# Design review: a nanobody against a phenylacetic acid degradation protein

The binder covered a patch of β-strands, their adjoining loops and part of the N-terminal helix on a phenylacetic acid degradation protein from Bacteroidota. All structures and binding outcomes here came from computational prediction, not from measurement.

Target sequence, possibly a single domain: MEDRLKRLEQILKKDRFANHNEIRLVSVGIGTAVAEMPVSEKHLNGVNIIQGGALFTLADFAFAAASNSHGRIAVATQANITFFKGISSGKLTAVAKELNSGKTLSHYSVDIVDEKGVKIAYFTGAAFLKGEY

Starting nanobody (VHH): QVQLVESGGGVVQAGGSLRLSCAASGSISGINSMAWYRQAPGNVRRLVAAIKSKGGKTNYEDSVRGRFTISRDNAENTVSLQMNSLKPEDTAIYYCNVYASDWPPNEIYFSWGQGTQVTVSS

Modelled complex:
């Protein structure tokens, strides 16, 4: 298990799109993960609030970490995001949690919160479970 | 507004024991779980053990199962980690973690302590 988590962390560190957005993995648990992203000028839309795609990218990154944390390859099959609040600065935290894990399908939620714990967005994802990696 | 204070780290020989403690303070309601994570050099923080507030259900990473015991004191919002049969690979910075949300779920608190070093020599 530790060797597989090390490989997962190395793969995630090489995510060029996440790195461009300054997304970093903070922690990985058992079906859980936490990622962070600072909000700067490059993340803002034309009305100077966070771009929805940046929020999606952060949530998807945390979802990938959590869904692959069991040592099985998890491939995303569905994702949905709901936006609650716009922000223009600060640091966002994405907290991914396993909702359910069956034999071949698993489901996760990701809460994106600001530094005060206020909900910014809510993401759900489904992953198809393949063999071990 | 949550502060976590870890204690109990130190240097110990392989086969020895340590007990980590963490107190949560501040304006926190609805603590859902408390946990210990550890971080070795070059790694992210990895879950060691977690305990839920309701029911007291525990969850352990495979490499520590049977050796480590997580427990909590509901009255003090304190979580402890008893670490027995310590091995050199247990060497890491250990972090206390709190997950809390209020009801209805308007805010989520996911907080870390400052970390306490555990070093296991052979």
């Amino acid at each position: 298990m530790e060797d597989r988590l090390k490989r997962l962390e190395q793969i995630l560190k090489k995510d060029r799109f996440a790195n461009h957005n300054e997304i970093r993995l903070v922690s990985v648990g058992i079906g859980t993960a936490v990622a962070e992203m600072p909000v700067s000028e490059k993340h803002l839309n034309g009305v100077n609030i966070i771009q929805g795609g940046a929020l999606f990218t952060l949530a998807d990154f945390a979802f990938a970490a959590a869904s692959n944390s069991h040592g099985r390859i998890a491939v995303a099959t569905q994702a949905n995001i709901t936006f609650f609040k716009g922000i223009s600065s600060g640091k966002l935290t994405a907290v991914a949690k396993e909702l359910n894990s069956g034999k071949t399908l698993s489901h996760y939620s990701v809460d994106i919160v600001d530094e005060k714990g206020v909900k910014i967005a809510y993401f759900t994802g489904a992953a198809f479970l393949k063999g071990e990696y | 507004q949550v502060q976590l204070v870890e204690s109990g780290g130190g240097v110990v020989q392989a086969g020895g024991s340590l007990r980590l403690s963490c107190a949560a303070s501040g304006s926190i309601s609805g603590i859902n779980s408390m946990a210990w994570y550890r971080q070795a050099p070059g790694n992210v923080r990895r879950l060691v053990a977690a305990i839920k507030s309701k029911g007291g259900k525990t969850n352990y990473e495979d490499s520590v199962r049977g050796r480590f015991t997580i427990s909590r004191d509901n009255a003090e919002n304190t979580v402890s980690l008893q670490m027995n049969s310590l091995k050199p690979e247990d060497t890491a910075i250990y972090y206390c973690n709190v997950y809390a949300s209020d009801w209805p779920p308007n805010e989520i608190y996911f907080s870390w302590g400052q970390g306490t070093q555990v070093t296991v020599s052979s």

Residues are numbered sequentially along each chain, not by an antibody scheme. At the start, the nanobody's framework lay along target residues Leu25 to Ile30 and reached the helix, while CDR3 covered the neighboring strands and the loop around target Gly117. Every swap was made in the binder, on the best design so far.

## 1. Pro105Ile

Pro105, in CDR3, made a backbone hydrogen bond to target Lys119. For Pro105Ile, the predicted binding verdict was unfavorable. The variant had no reliable pose. Isoleucine keeps the backbone carbonyl, so the loss may reflect the loop shape that proline's ring imposed.

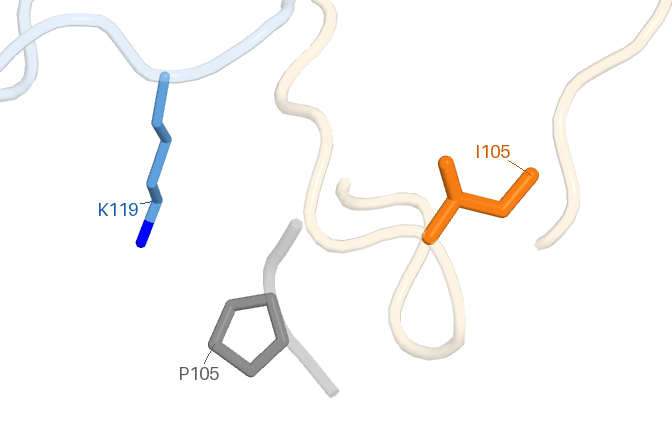
Pro105Ile laid onto the earlier pose near target Lys119, with the old side chain gray, the new one orange and target residues blue. Throughout, dashed lines are the polar contacts of just the one model drawn; the description keeps to bonds found in a majority of the models.

## 2. Pro105Gln

The same proline, hydrogen-bonded to target Lys119, became a polar glutamine. The variant's modelled grip was looser than before. Again no dependable pose emerged. With greasy and polar replacements both falling short, proline's rigidity seemed the likeliest asset.

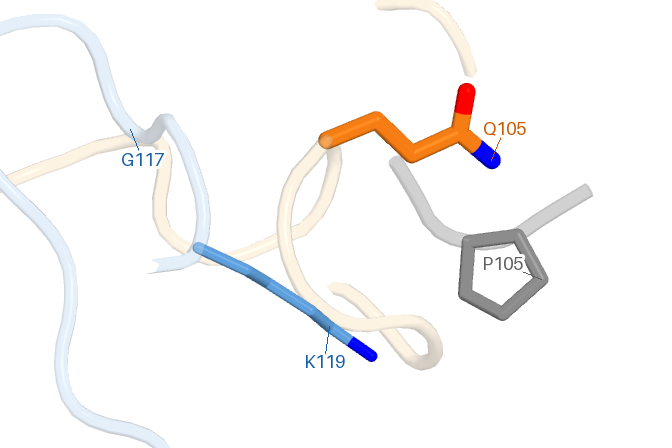
Pro105Gln laid onto the earlier pose, with target Gly117 and Lys119.

## 3. Phe110Ser

Phe110, in CDR3, rested against target Val34 and Val95. Phe110Ser was predicted to disfavor complex formation. The binder could not be placed with confidence, plausibly because a small hydroxyl side chain cannot cover those valines.

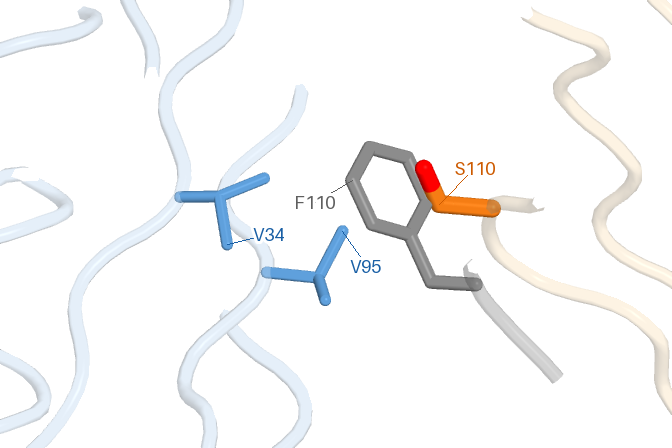
Phe110Ser beside target Val34 and Val95.

## 4. Ser33Thr

Ser33, in CDR1, had no lasting contact with the target. In the prediction, Ser33Thr looked like a step backward. Its pose was uncertain, and the contacts did not explain why an added methyl group mattered.

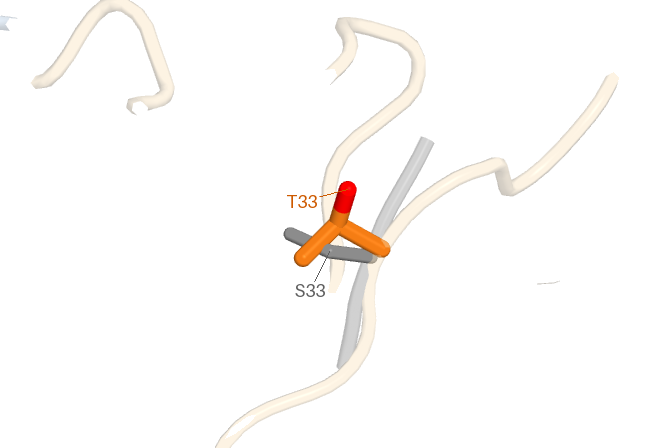
Ser33Thr laid onto the earlier pose, with no target residue close enough to draw.

## 5. Phe110Gln

Phe110, the ring covering target Val34 and Val95, became glutamine. The computed binding verdict was unfavorable. No trustworthy pose was found. Glutamine is longer than serine but still polar, suggesting that this patch needed a hydrophobic partner.

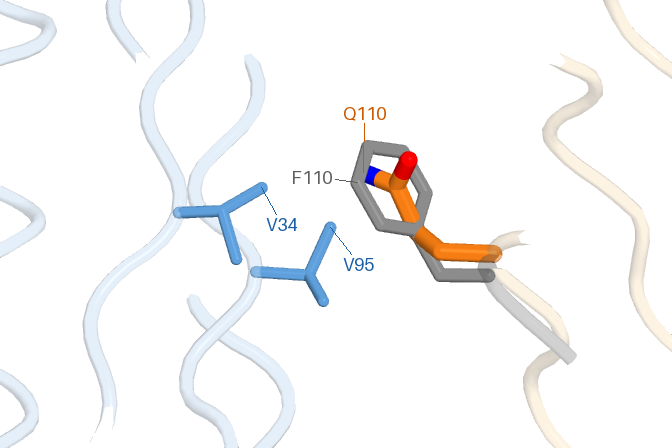
Phe110Gln beside target Val34 and Val95.

## 6. Glu107Arg

Glu107, in CDR3, lay against target Gly117. The Glu107Arg variant's predicted grip was far tighter than before, and it became the best design so far. Arg107 kept the Gly117 contact, extended onto target Val118 and hydrogen-bonded to the backbone of target Lys116. Its long chain probably suited this loop, and its guanidinium group can donate hydrogen bonds to a backbone carbonyl, which glutamate cannot.

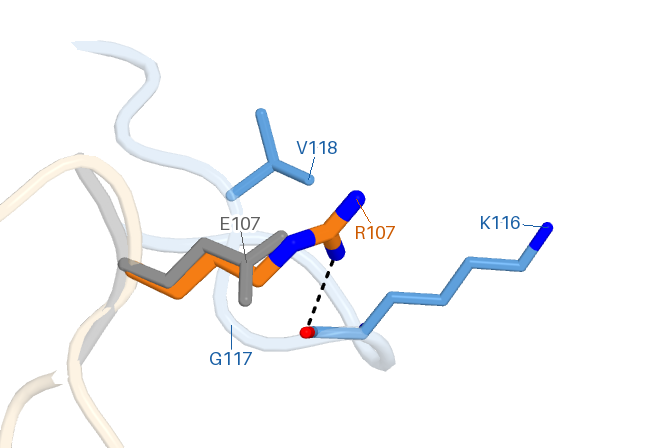
Glu107Arg with target Lys116, Gly117 and Val118.

## 7. Arg107Lys and Ile108Phe

Arg107 touched target Lys116, Gly117 and Val118, while Ile108 sat against target Asp111 and Lys119 and paired backbones with Gly117. Together, Arg107Lys and Ile108Phe were predicted to strongly disfavor complex formation. The pose became unreliable. Lysine may have been a poor substitute despite its charge, or phenylalanine too bulky, but the two could not be separated.

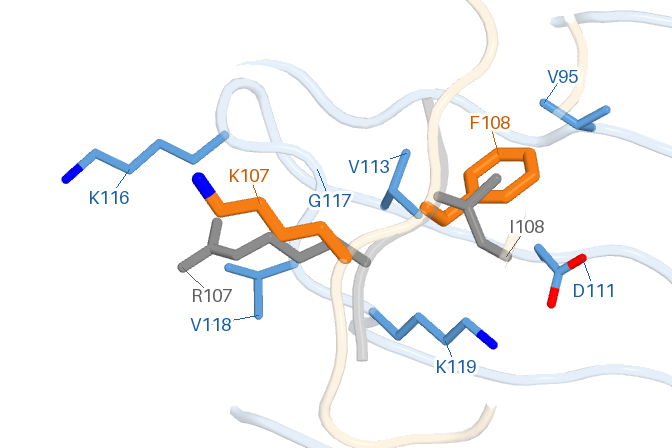
Arg107Lys and Ile108Phe amid target residues including Asp111, Val113 and Lys116 to Lys119.

## 8. Tyr99Val

Tyr99, in CDR3, leaned on target Lys97 and hydrogen-bonded to it. As modelled, Tyr99Val looked like a large step backward. Val99 made no persistent contact, and binder Leu47 lost touch with target Ile30. Valine was probably too short to reach the lysine.

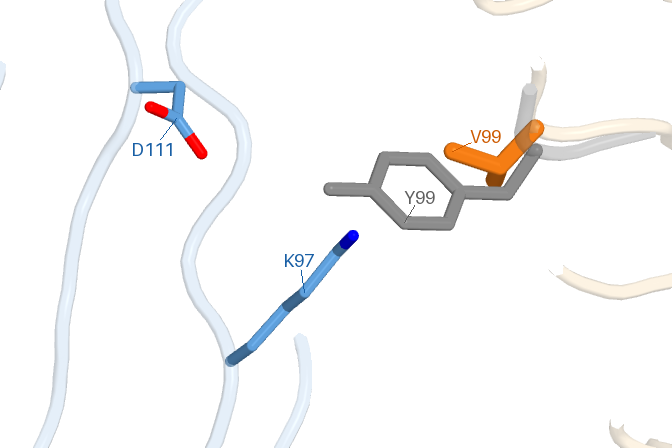
Tyr99Val with target Lys97 and Asp111.

## 9. Tyr109Arg

Tyr109, in CDR3, only grazed target Lys116. For Tyr109Arg, the predicted binding verdict was favorable, and the swap was kept alongside Arg107. Arg109 itself had no stable contact. Binder Gln1 gained a hydrogen bond to the backbone of target Lys116, and binder Asn106 paired backbones with target Lys119, while Ile108 stopped touching that lysine. The benefit may have been indirect, through a resettling of CDR3.

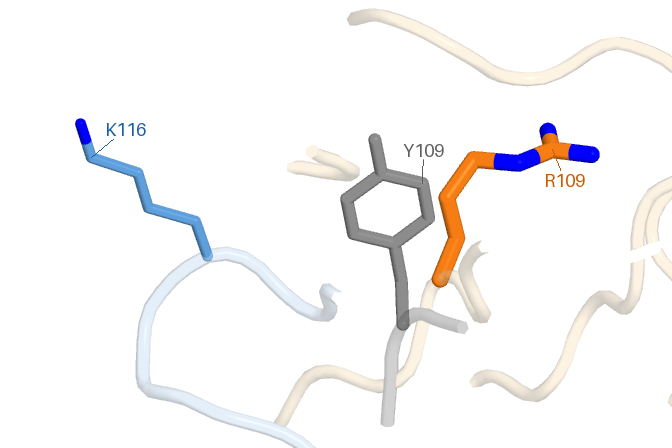
Tyr109Arg near target Lys116.

## 10. Tyr99Lys

Tyr99, still lying against target Lys97, became lysine. The variant's expected grip was far looser than before. It had no credible pose. The swap removed the aromatic surface and likely added repulsion between two positive side chains.

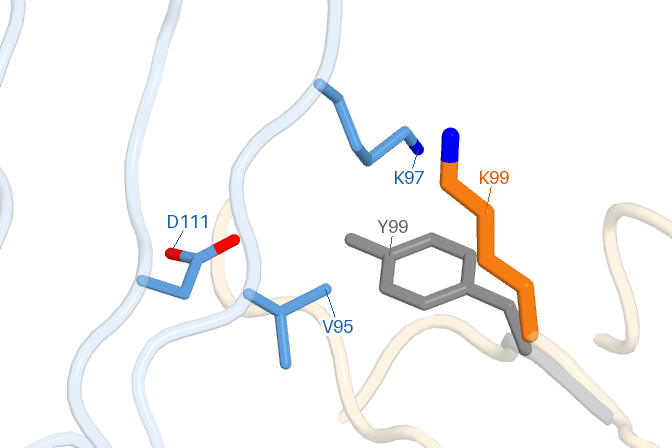
Tyr99Lys laid onto the earlier pose, with target Val95, Lys97 and Asp111.

## 11. Arg107Gln

Arg107 now lay on target Gly117 and Val118, without its earlier hydrogen bond. Arg107Gln was predicted to strongly disfavor complex formation. Gln107 touched the same residues, so the contacts did not account for the drop. Arginine's charge or reach may have mattered more than any particular bond.

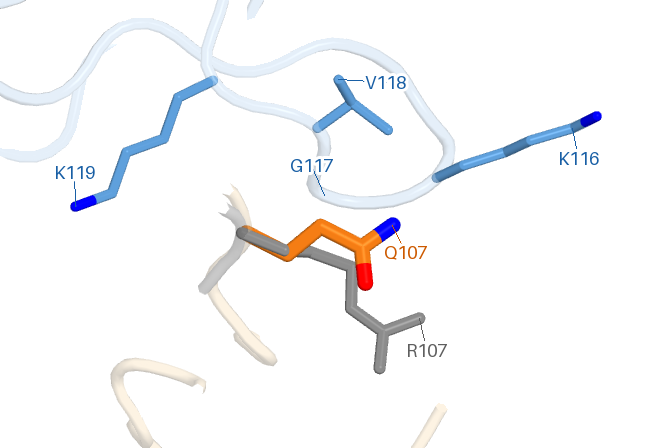
Arg107Gln with target Lys116 to Lys119.

## 12. Asn32Asp and Trp103Arg

Neither Asn32 in CDR1 nor Trp103 in CDR3 had a regular contact with the target. The double mutant looked like an improvement in the prediction, and both swaps were carried forward. Neither new residue engaged the target, and binder Gln1 lost its hydrogen bond to target Lys116. The contacts left the gain unexplained, and neither swap could be credited alone.

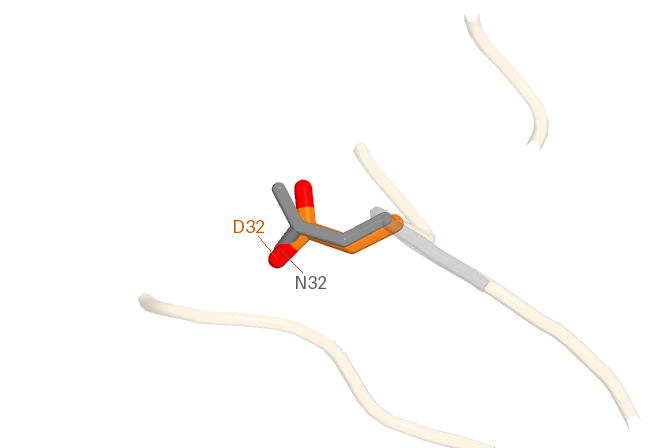
Asn32Asp, with no target residue close enough to draw.

## 13. Tyr99Asn and Ile108Arg

Tyr99 rested on target Lys97, while Ile108 touched target Val113 and paired backbones with Gly117. For the two swaps together, the computed binding verdict was strongly unfavorable.

Asn99 lost its hold on the target. Arg108 kept the backbone pairing, touched target Val95 and formed a salt bridge with target Asp111, but came close to the positive Lys97. The framework contacts shifted too: binder Gly42 and Arg46 gained some, while Val44 left target Ser27. The lost ring and charge repulsion may have outweighed the salt bridge.

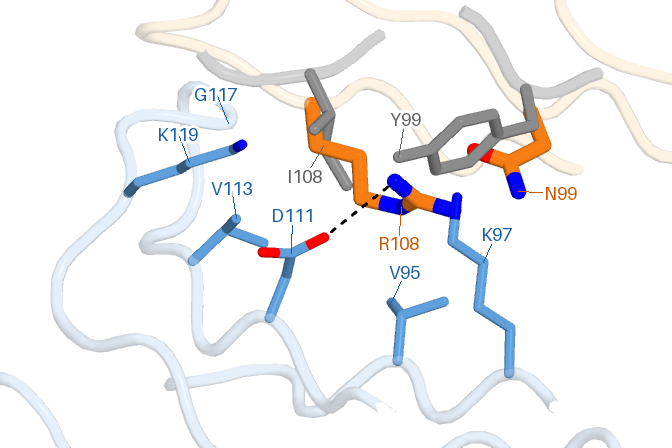
Tyr99Asn and Ile108Arg amid target residues including Val95, Lys97, Asp111 and Val113.

## 14. Gly30His

Gly30, in CDR1, made no consistent contact with the target. The Gly30His variant's modelled grip was looser than before. His30 made none either, although binder Tyr99 picked up target Val95 and Ile108 picked up Asp111 and Lys119. Those additions did not explain the loss; perhaps CDR1 needed glycine's flexibility.

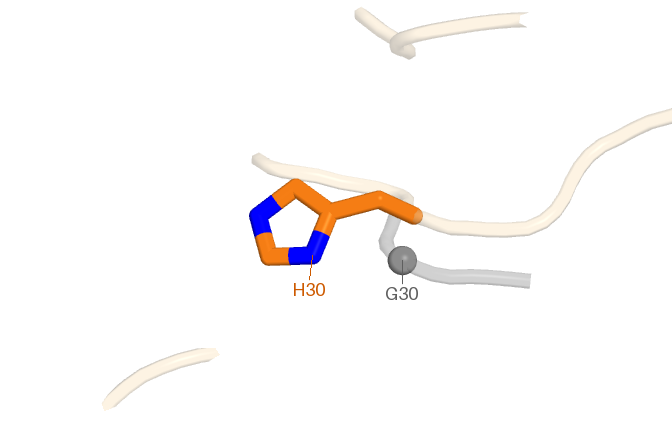
Gly30His, with no target residue close enough to draw.

## 15. Ser29Glu

Ser29, also in CDR1, had no sustained target contact. Ser29Glu was predicted to leave complex formation essentially unaffected, and it was not kept. Glu29 also stayed clear of the target, which probably let the position tolerate a charge.

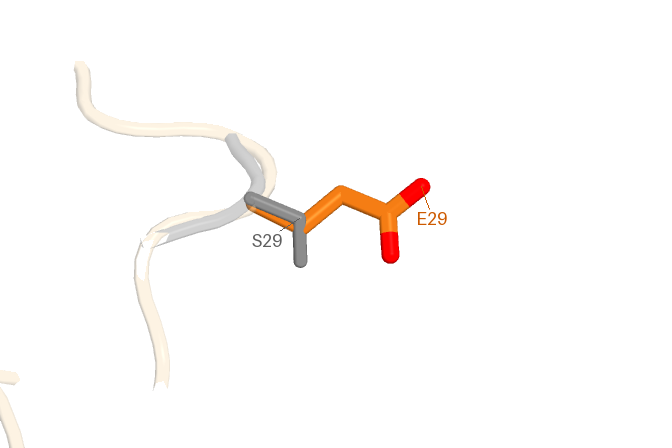
Ser29Glu, with no target residue close enough to draw.

## 16. Tyr99Asn

Tyr99, the partner of target Lys97, became asparagine, this time alone. The mutant looked like a step backward in the model. Asn99 merely brushed target Val95, supporting the idea that Lys97 needed a long aromatic neighbor. The drop was smaller than in trial 13, suggesting that Ile108Arg had added harm there.

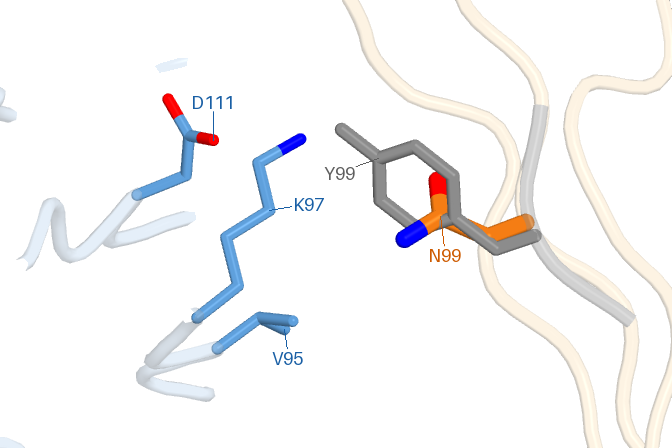
Tyr99Asn with target Val95, Lys97 and Asp111.

## 17. Pro105Arg and Arg107Ile

Pro105 hydrogen-bonded through its backbone to target Lys119, and Arg107 covered target Gly117 and Val118. For this pair of swaps, the predicted binding verdict was unfavorable. Arg105 had no firm contact, and Ile107 kept only Gly117. Binder Tyr99, Asn106 and Ile108 gained packing against target Val95, Lys119 and Asp111, respectively, apparently without compensating. Either swap could have been responsible, given the earlier losses at both positions.

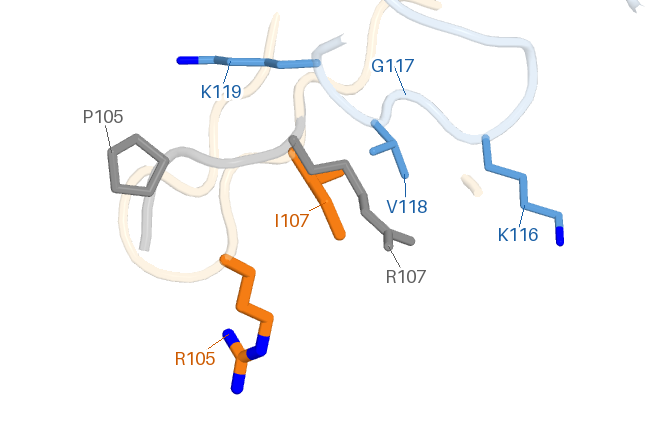
Pro105Arg and Arg107Ile with target Lys116 to Lys119.

## The best design and what the target wanted

The overall best came from trial 12 and carried Asn32Asp, Trp103Arg, Glu107Arg and Tyr109Arg. Its predicted binding was far better than that of the start, with a confidently modelled interface.

Final sequence: QVQLVESGGGVVQAGGSLRLSCAASGSISGIDSMAWYRQAPGNVRRLVAAIKSKGGKTNYEDSVRGRFTISRDNAENTVSLQMNSLKPEDTAIYYCNVYASDRPPNRIRFSWGQGTQVTVSS

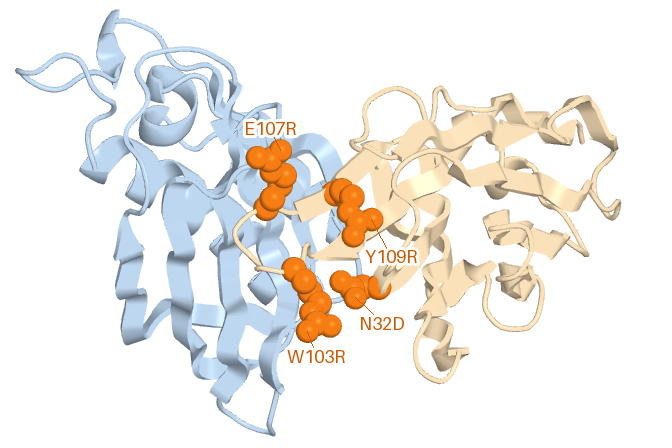
The final complex, with the target pale blue, the binder pale orange and side chains that differ from the start as orange spheres.

The binder's framework carried much of the modelled interface. Arg45 and Leu47 paired backbones with the target strand at Val26 and Val28, while Tyr37, Val44 and Trp112 gathered around target Ser27. At the target's N-terminal end, binder Asn43 hydrogen-bonded to Lys6, and binder Arg46 formed salt bridges with Asp3 and Glu9. None of these positions was varied, so their preferences remained untested.

In CDR3, the predictions favored tyrosine at 99 against target Lys97, a rigid proline at 105 beside target Lys119, arginine at 107 along target Gly117 and Val118, and a hydrophobic phenylalanine at 110 over target Val34 and Val95. They also favored keeping Ile108 against target Val113, though it was only changed in pairs. Arg109, and Asp32 with Arg103, improved predicted binding without steady contacts of their own.

The predictions argued against small or polar side chains at binder 99 and 110, positive charge near target Lys97, and replacing Pro105 or Arg107. They also favored leaving Gly30 and Ser33 in CDR1 alone, even though neither held the target directly.